The target is glutathione S-transferase 1 from a nematode of the group Spirurina, a member of an enzyme family that attaches glutathione to reactive compounds. The site is made of helices and neighbouring loops, with a mix of hydrophobic, polar and charged side chains.

Target sequence: MPSYKLYYFDMMGRAETIRLIFAQAGIPYEDFRIQKEDWPTKYKSKMPFGQVPVLEVDGKMLSQSTAIALYLAKKFDLVGENEWEFAQVEELFGVATDLTTHALPWFKCEDAAKKKELMADFEREHLIPTFRRLEGILATNNTGYFVGKRLTAADLNMLCMIGLFGSLFPNSIVRLTHLIHFKDRMMTLPKIKEWIETRPKTDF

The binder is a 116-residue nanobody that starts as: EVQLVESGGGLVQPGRSLTLSCAASGFTFSGYGLGWYRQAPGKQRELVAAISAVGTGYADSVKGRFTISRDNAKNSIYLQMNSLRPEDTALYYCAALKIFGFLRYWGQGTQVTVSS

Modelled complex:
Amino acid sequence: MPSYKLYYFDMMGRAETIRLIFAQAGIPYEDFRIQKEDWPTKYKSKMPFGQVPVLEVDGKMLSQSTAIALYLAKKFDLVGENEWEFAQVEELFGVATDLTTHALPWFKCEDAAKKKELMADFEREHLIPTFRRLEGILATNNTGYFVGKRLTAADLNMLCMIGLFGSLFPNSIVRLTHLIHFKDRMMTLPKIKEWIETRPKTDF
Amino acid sequence: EVQLVESGGGLVQPGRSLTLSCAASGFTFSGYGLGWYRQAPGKQRELVAAISAVGTGYADSVKGRFTISRDNAKNSIYLQMNSLRPEDTALYYCAALKIFGFLRYWGQGTQVTVSS
């Protein structure tokens, strides 16, 4: 069995989908949480592109959160049943990345009044339309999963996204019954439930 | 220990109003998403109203009739329920959502019964 070490900060952020993939697979790994003060002096220069998350597999480093997640998803049988389903998994990772990219302006904003304005714009222009489309995907697929008939990494990634943005923006989710039931169902998965209950508690 | 305690339920006639209250201890409401769920006999629990620092959201079945609000100084949220209908009969739960929207804490619930 390969030795796995995940480098990220002490937060959920872009690493949490990766942690959920390990938890669901029941595969041991080192969850290495870099201290903020050590990043610029001890770790940044050691990373392939000067960024985290990074997954080390038997000493070899792979960067980019989506690349890491999909690499592990293939190894742990979380990619769907065929090429089309895997393409749908990739599509949903791209949707999540687009949404988080649109969130960056308000996430990084320090001016409280401007941040509130940016959050309202983000909710109206990006979050609400995206959540409605995701609702439609779950309703049409009607298996309890986003892709096909069984759990994939797309479901774990969407759990993180729906959890984060649904709690921050209640108007975006309150009428979306399929998204709400999906979130609740994912929380009943034994290995996911155990990880969420025992993981370090962070705001983001 | 985190606790959520609901109050304000009861038996009321159709068309009347009730206000539900939820008091929290062991954590501060600021920084959380908060909501009211309800569960009618034989049905799944549903989210009816939620509030965060950004705003509020309501299920279609209660929009225009129910209003969620919060009082950070009292560490409490409220659900004002107007124009109550028999279909609103349910056990109502207060819930706190931590980051990722995971439902972390539930109260014991307060019963609302709407009948003549």

All structures and binding changes described here are a computational model's predictions, not experimental observations. Residues are numbered sequentially along each chain, without an antibody numbering scheme.

At the start, the binder's CDR3 lies against target residues including Met12, Leu164, Met187 and Phe204. CDR2 covers the target's Leu168 to Pro170, and the framework reaches its Val174, Arg175, Ile180 and His181. Each mutant is made from the best design so far, the incumbent, and is compared with it. Swaps always refer to binder residues.

If Ile99→Phe is introduced into CDR3, binding is predicted to stay about the same. Isoleucine rests against target Phe204, whereas phenylalanine lies along Lys201, Thr202 and Asp203 in the same target loop. The larger side chain seems to trade one patch of contact for another, and the starting design remains the incumbent.

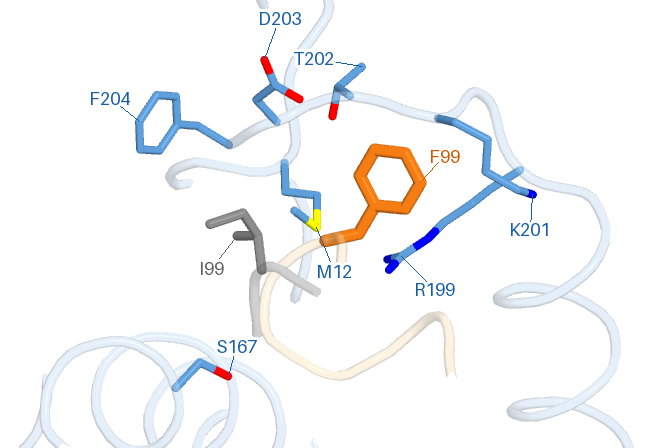
Ile99→Phe, with the old side chain in gray, the new one in orange, and target residues including Lys201, Thr202, Asp203 and Phe204 in blue. Only one of the repeated predictions is pictured each time, with dashes for its possible hydrogen bonds; the text goes by what most predictions agree on, which may be fewer bonds.

For Tyr58→Phe in CDR2, the predicted binding verdict is steady. Both residues hydrogen-bond to target Arg175 through their backbone, which probably explains why removing the side-chain hydroxyl matters so little. The incumbent keeps Tyr58.

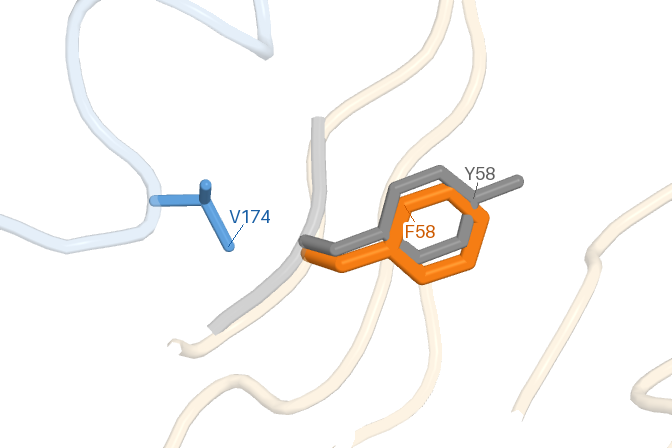
Tyr58→Phe beside target Val174.

The next mutant is Val54→Arg + Gly57→Phe + Phe102→Asn, and it is modelled as a far looser binder than the incumbent. In the incumbent's CDR2, Val54 sits against target Met119 and Phe169, while Gly57 grazes target Pro170, Asn171 and Val174. In CDR3, Phe102 nestles among target Leu159, Met187, Ile196 and Arg199. The mutant cannot be placed reliably on the target and is dropped. Putting polar groups on hydrophobic surfaces could be responsible, as could adding bulk at a glycine, but no single swap can be blamed.

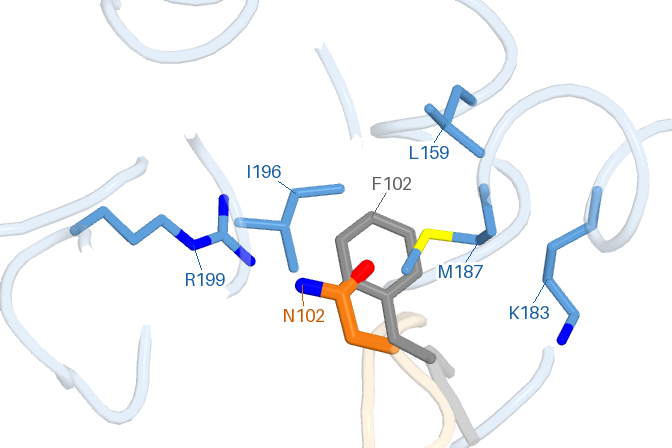
Phe102→Asn, with the mutant laid onto the earlier design's pose, among target Leu159, Lys183, Met187, Ile196 and Arg199.

Under Gly33→Tyr in CDR1, predicted affinity goes down. Glycine only brushes target Ser167, and with tyrosine there is no dependable model of the complex. A large ring may not fit so near the target, though there are no new contacts to confirm this. Gly33 stays.

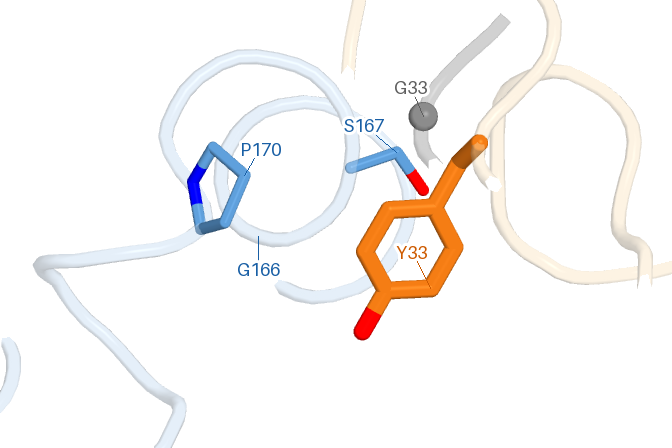
Gly33→Tyr near target Gly166, Ser167 and Pro170.

If Ile99→Asn is introduced into CDR3, binding is expected to improve. Isoleucine's contact with target Phe204 gives way to glancing contact with target Arg199, Lys201 and Thr202, and binder Gly101 loses its backbone hydrogen bond to target Gly163. A small amide may suit these polar neighbours, but the contacts do not account for the gain. This mutant becomes the incumbent.

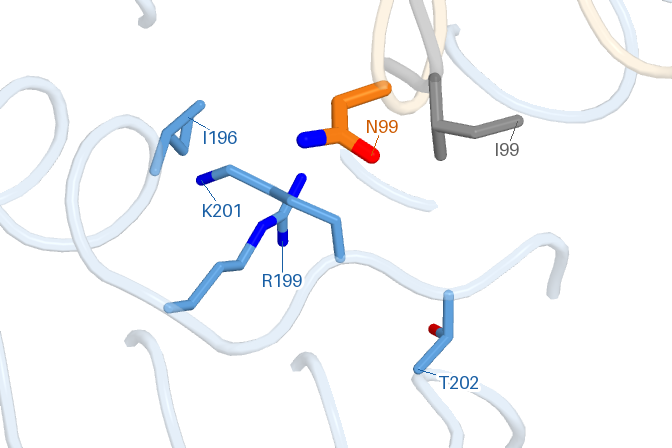
Ile99→Asn, with the old binder laid onto the new pose, near target Ile196, Arg199, Lys201 and Thr202.

For Leu97→Glu in CDR3, the computed verdict is improved binding. In the current incumbent, leucine has no consistent partner on the target. Glutamate forms a hydrogen bond to target Ser167 and a salt bridge with target Lys183. The likely benefit is that a carboxylate complements a hydroxyl and a positive charge, which leucine cannot do. Glu97 is carried forward.

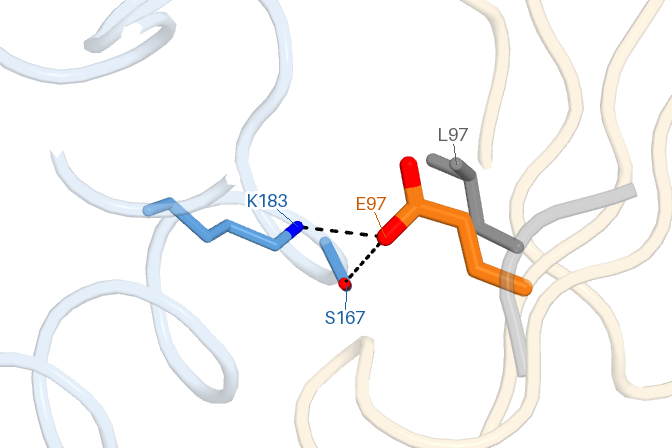
Leu97→Glu with target Ser167 and Lys183.

With Ser52→Tyr in CDR2, the resulting nanobody is predicted to bind far more loosely than the incumbent. Serine fits against target Leu168 and Pro170 and hydrogen-bonds to the backbone of that leucine. The tyrosine mutant yields no trustworthy binding geometry. Tyrosine also has a hydroxyl, but carries it at the far end of a ring, so it probably both misses the bond and crowds the surface. Ser52 is retained.

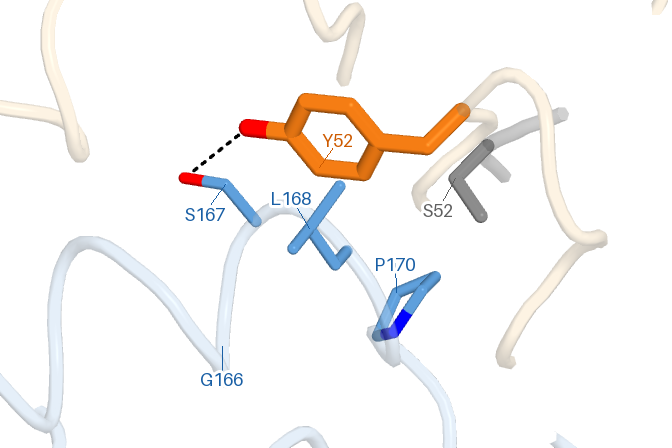
Ser52→Tyr beside target Gly166, Ser167, Leu168 and Pro170.

Under Glu97→Arg in CDR3, modelled affinity falls. The hydrogen bond to target Ser167 and the salt bridge with target Lys183 both disappear, and a positive charge now sits near that lysine. Together with the leucine comparison, this suggests that the position rewards a negative charge and that polarity alone is not enough. The incumbent keeps Glu97.

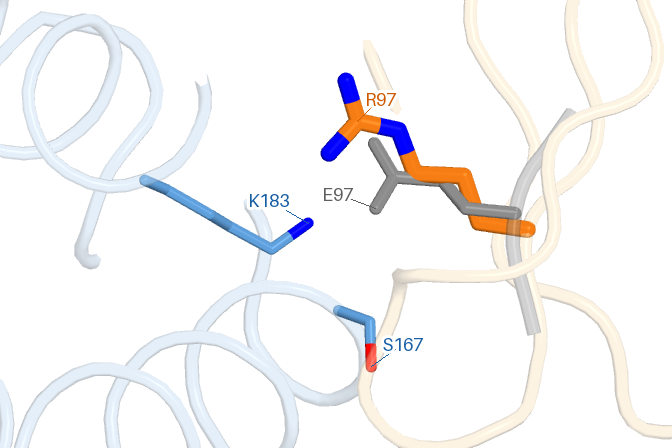
Glu97→Arg with target Ser167 and Lys183.

If Ile51→Thr + Phe100→Ile + Gly101→Ala is introduced, predicted binding is about unchanged. Position 51 in CDR2 only skims target Pro170 with either residue. In CDR3, Phe100 lies against target Met12, Gly163, Leu164 and Phe204, whereas Ile100 meets target Cys160 and makes a backbone hydrogen bond to target Arg199. Position 101 stays marginal, moving from the neighbourhood of target Gly163, Ser167, Lys183 and Met187 toward Met12 and Arg199. The loop appears to find a different but comparable fit, although opposing effects could also cancel. None of these swaps is kept.

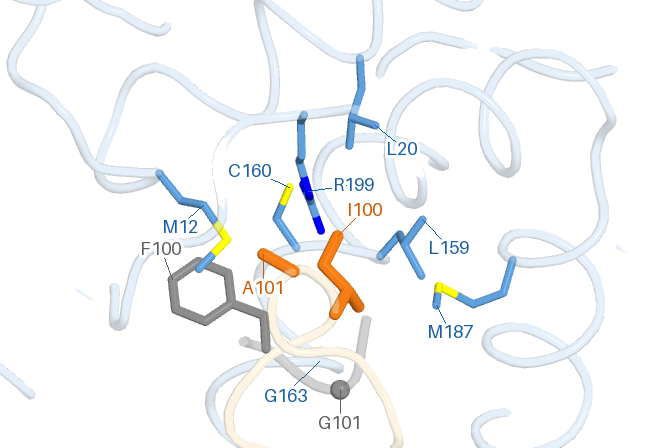
Phe100→Ile + Gly101→Ala among target residues including Met12, Cys160, Gly163 and Arg199.

For Phe100→Met in CDR3, the predicted verdict is stronger binding. Methionine preserves contact with target Met12, Leu164 and Phe204, gives up Gly163, and adds a backbone-to-backbone hydrogen bond with Leu164. Elsewhere, the backbone of binder Gly101 bonds to target Lys183 and binder Leu103 settles against target Lys201, while binder Lys98 loses its salt bridge with target Asp203. A flexible hydrophobic side chain may let this version of the loop seat more comfortably. The Met100 mutant takes over as incumbent.

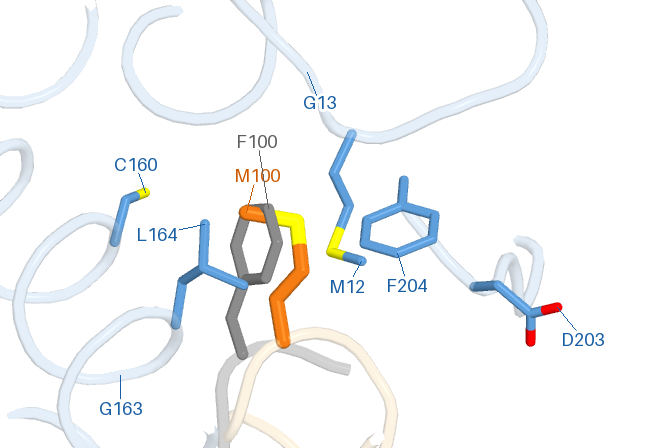
Phe100→Met among target residues including Met12, Gly163, Leu164 and Phe204.

The CDR3 combination Asn99→Ile + Met100→Phe + Gly101→Asn is evaluated next, and it is computed to bind more tightly than the incumbent. Beforehand, Asn99 touches target Met12 and hydrogen-bonds to target Arg199 and the backbone of Thr202. In the mutant, Asn101 takes over these interactions and also bonds to Arg199 through its own backbone, while the former Gly101 bond to target Lys183 is gone. Ile99 now rests on target Ser167 and Leu168. Phe100 lacks methionine's backbone bond but sits among target Phe107, Leu164, Leu168 and Phe204.

The changes spread beyond the swaps. Binder Gln44 gains packing and a hydrogen bond with target His181, binder Val54 shifts from target Met119 to Leu168, and binder Phe102 leaves target Met12 and Arg199. Ile99 and Phe100 were each outperformed earlier, so their value seems to depend on context. Plausibly, Asn101 anchors the loop and frees them to cover hydrophobic surface, but its effect is not isolated. All three swaps are carried forward.

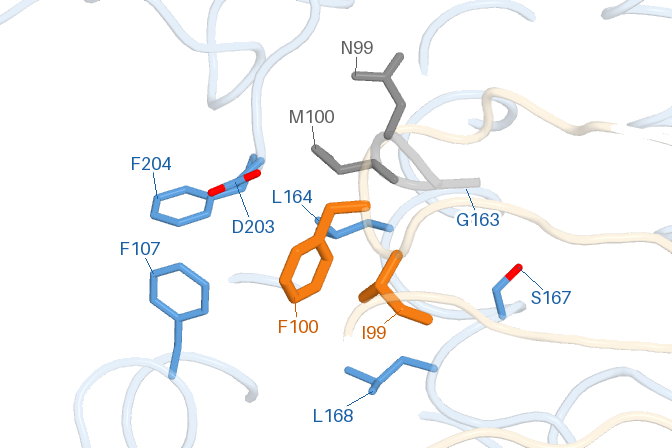
Met100→Phe + Asn99→Ile among target residues including Phe107, Leu164, Ser167, Leu168 and Phe204.

Under Lys98→Arg in CDR3, predicted affinity holds steady. Lysine forms a salt bridge with target Asp203 in this incumbent, and arginine does the same. Either positive group appears adequate, and Lys98 stays.

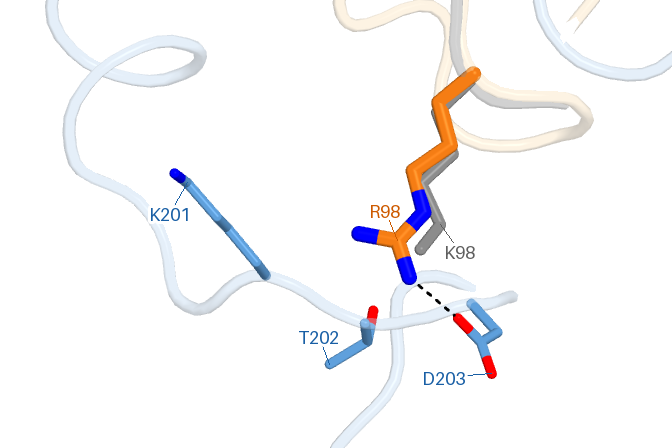
Lys98→Arg beside target Lys201, Thr202 and Asp203.

If Phe102→Tyr is introduced into CDR3, binding is expected to remain much as it is. Both rings occupy the pocket lined by target Cys160, Gly163, Met187 and Ile196, and tyrosine also reaches target Leu159. The shared aromatic ring probably does the work, with the hydroxyl tolerated but unrewarded. The incumbent keeps Phe102.

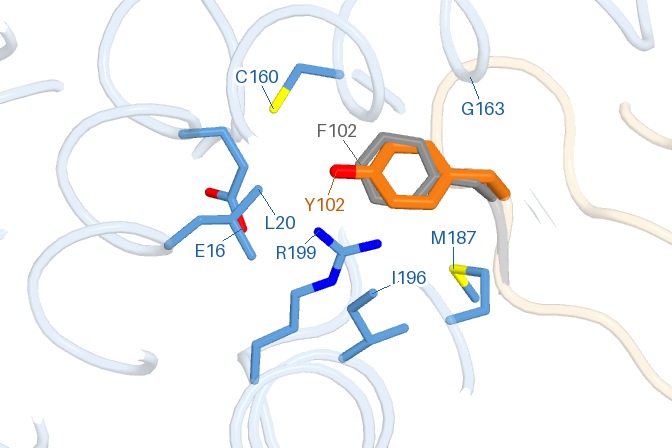
Phe102→Tyr among target residues including Cys160, Gly163, Met187 and Ile196.

For Ile99→Thr in CDR3, the modelled verdict is weaker binding. Isoleucine covers target Ser167 and Leu168, whereas threonine reaches only Leu168, and binder Leu103 loses contact with target Lys201. Polar asparagine helped here when position 101 was glycine. In the present loop arrangement, position 99 faces a different surface, which seems to favor the larger, more hydrophobic side chain. Ile99 is retained.

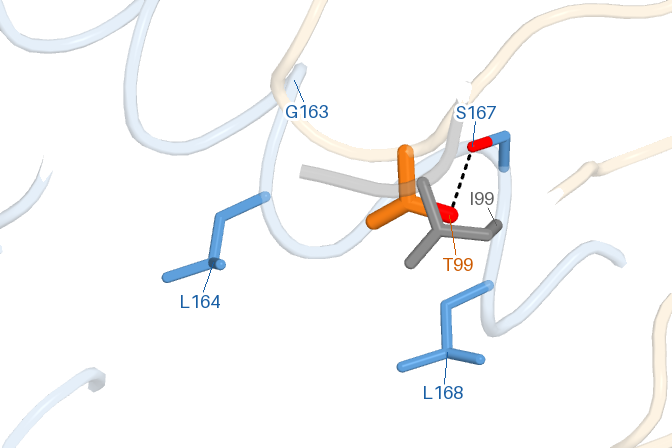
Ile99→Thr near target Gly163, Leu164, Ser167 and Leu168.

With Arg104→Tyr in CDR3, the result is predicted to be a looser binder than the incumbent. Arginine forms a salt bridge with target Asp184 despite lying near the positive target Lys183. Tyrosine leans on that lysine and hydrogen-bonds to it, but forfeits the bridge. Binder Asn101 also loses a hydrogen bond to target Arg199, while binder Val54 regains target Met119. The lost polar interactions apparently outweigh the new contacts and the relief of charge repulsion, so Arg104 stays.

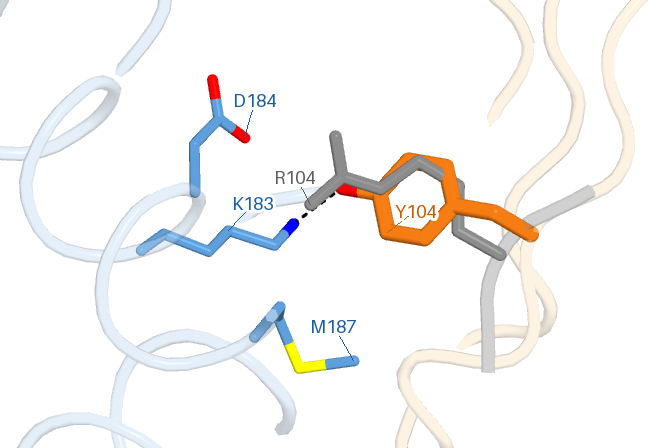
Arg104→Tyr beside target Lys183, Asp184 and Met187.

The best design overall is the incumbent produced by Asn99→Ile + Met100→Phe + Gly101→Asn. It differs from the start only by Leu97→Glu + Gly101→Asn, yet it is predicted to bind far better, and its interface is modelled with confidence.

Its sequence is: EVQLVESGGGLVQPGRSLTLSCAASGFTFSGYGLGWYRQAPGKQRELVAAISAVGTGYADSVKGRFTISRDNAKNSIYLQMNSLRPEDTALYYCAAEKIFNFLRYWGQGTQVTVSS

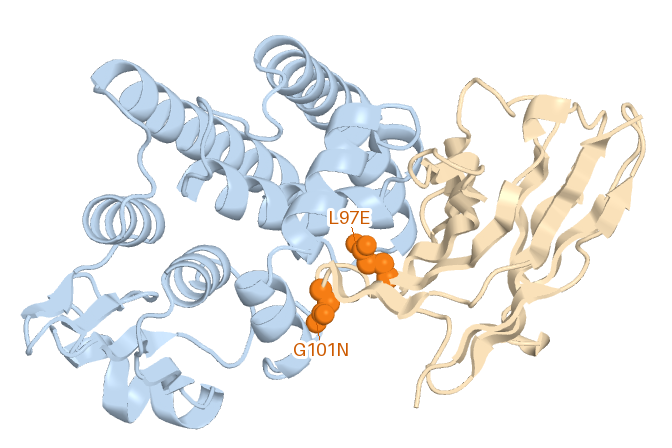
The whole final complex, with the target in pale blue, the binder in pale orange, and the side chains from Leu97→Glu + Gly101→Asn as orange spheres.

Against this target, the predictions favor a CDR3 with a hydrophobic centre and well-matched polar partners around it. Binder position 97 does best with an acid facing target Ser167 and Lys183, and position 104 with arginine facing target Asp184. At position 98, either lysine or arginine pairs with target Asp203. The best loop has Asn101 hydrogen-bonding to target Arg199 and Thr202, together with Ile99 and Phe100 covering the target surface around Leu164, Leu168 and Phe204. These three positions are best judged as a unit, since their preferences appear to be linked. Position 102 accepts either phenylalanine or tyrosine in the pocket by target Met187 and Ile196.

Outside CDR3, the favored binder keeps a small hydrogen-bonding serine at 52 against target Leu168 and Pro170, while position 58 binds through its backbone and accepts either ring tested. Its framework residues Gln44, Leu47 and Asp60 add contacts that no mutant probes. The predictions argue against bulky rings at binder positions 33 and 52, a positive charge at 97, threonine at 99 in the final loop, and giving up the salt bridge at 104. They also disfavor combining polar replacements at 54 and 102 with added bulk at 57.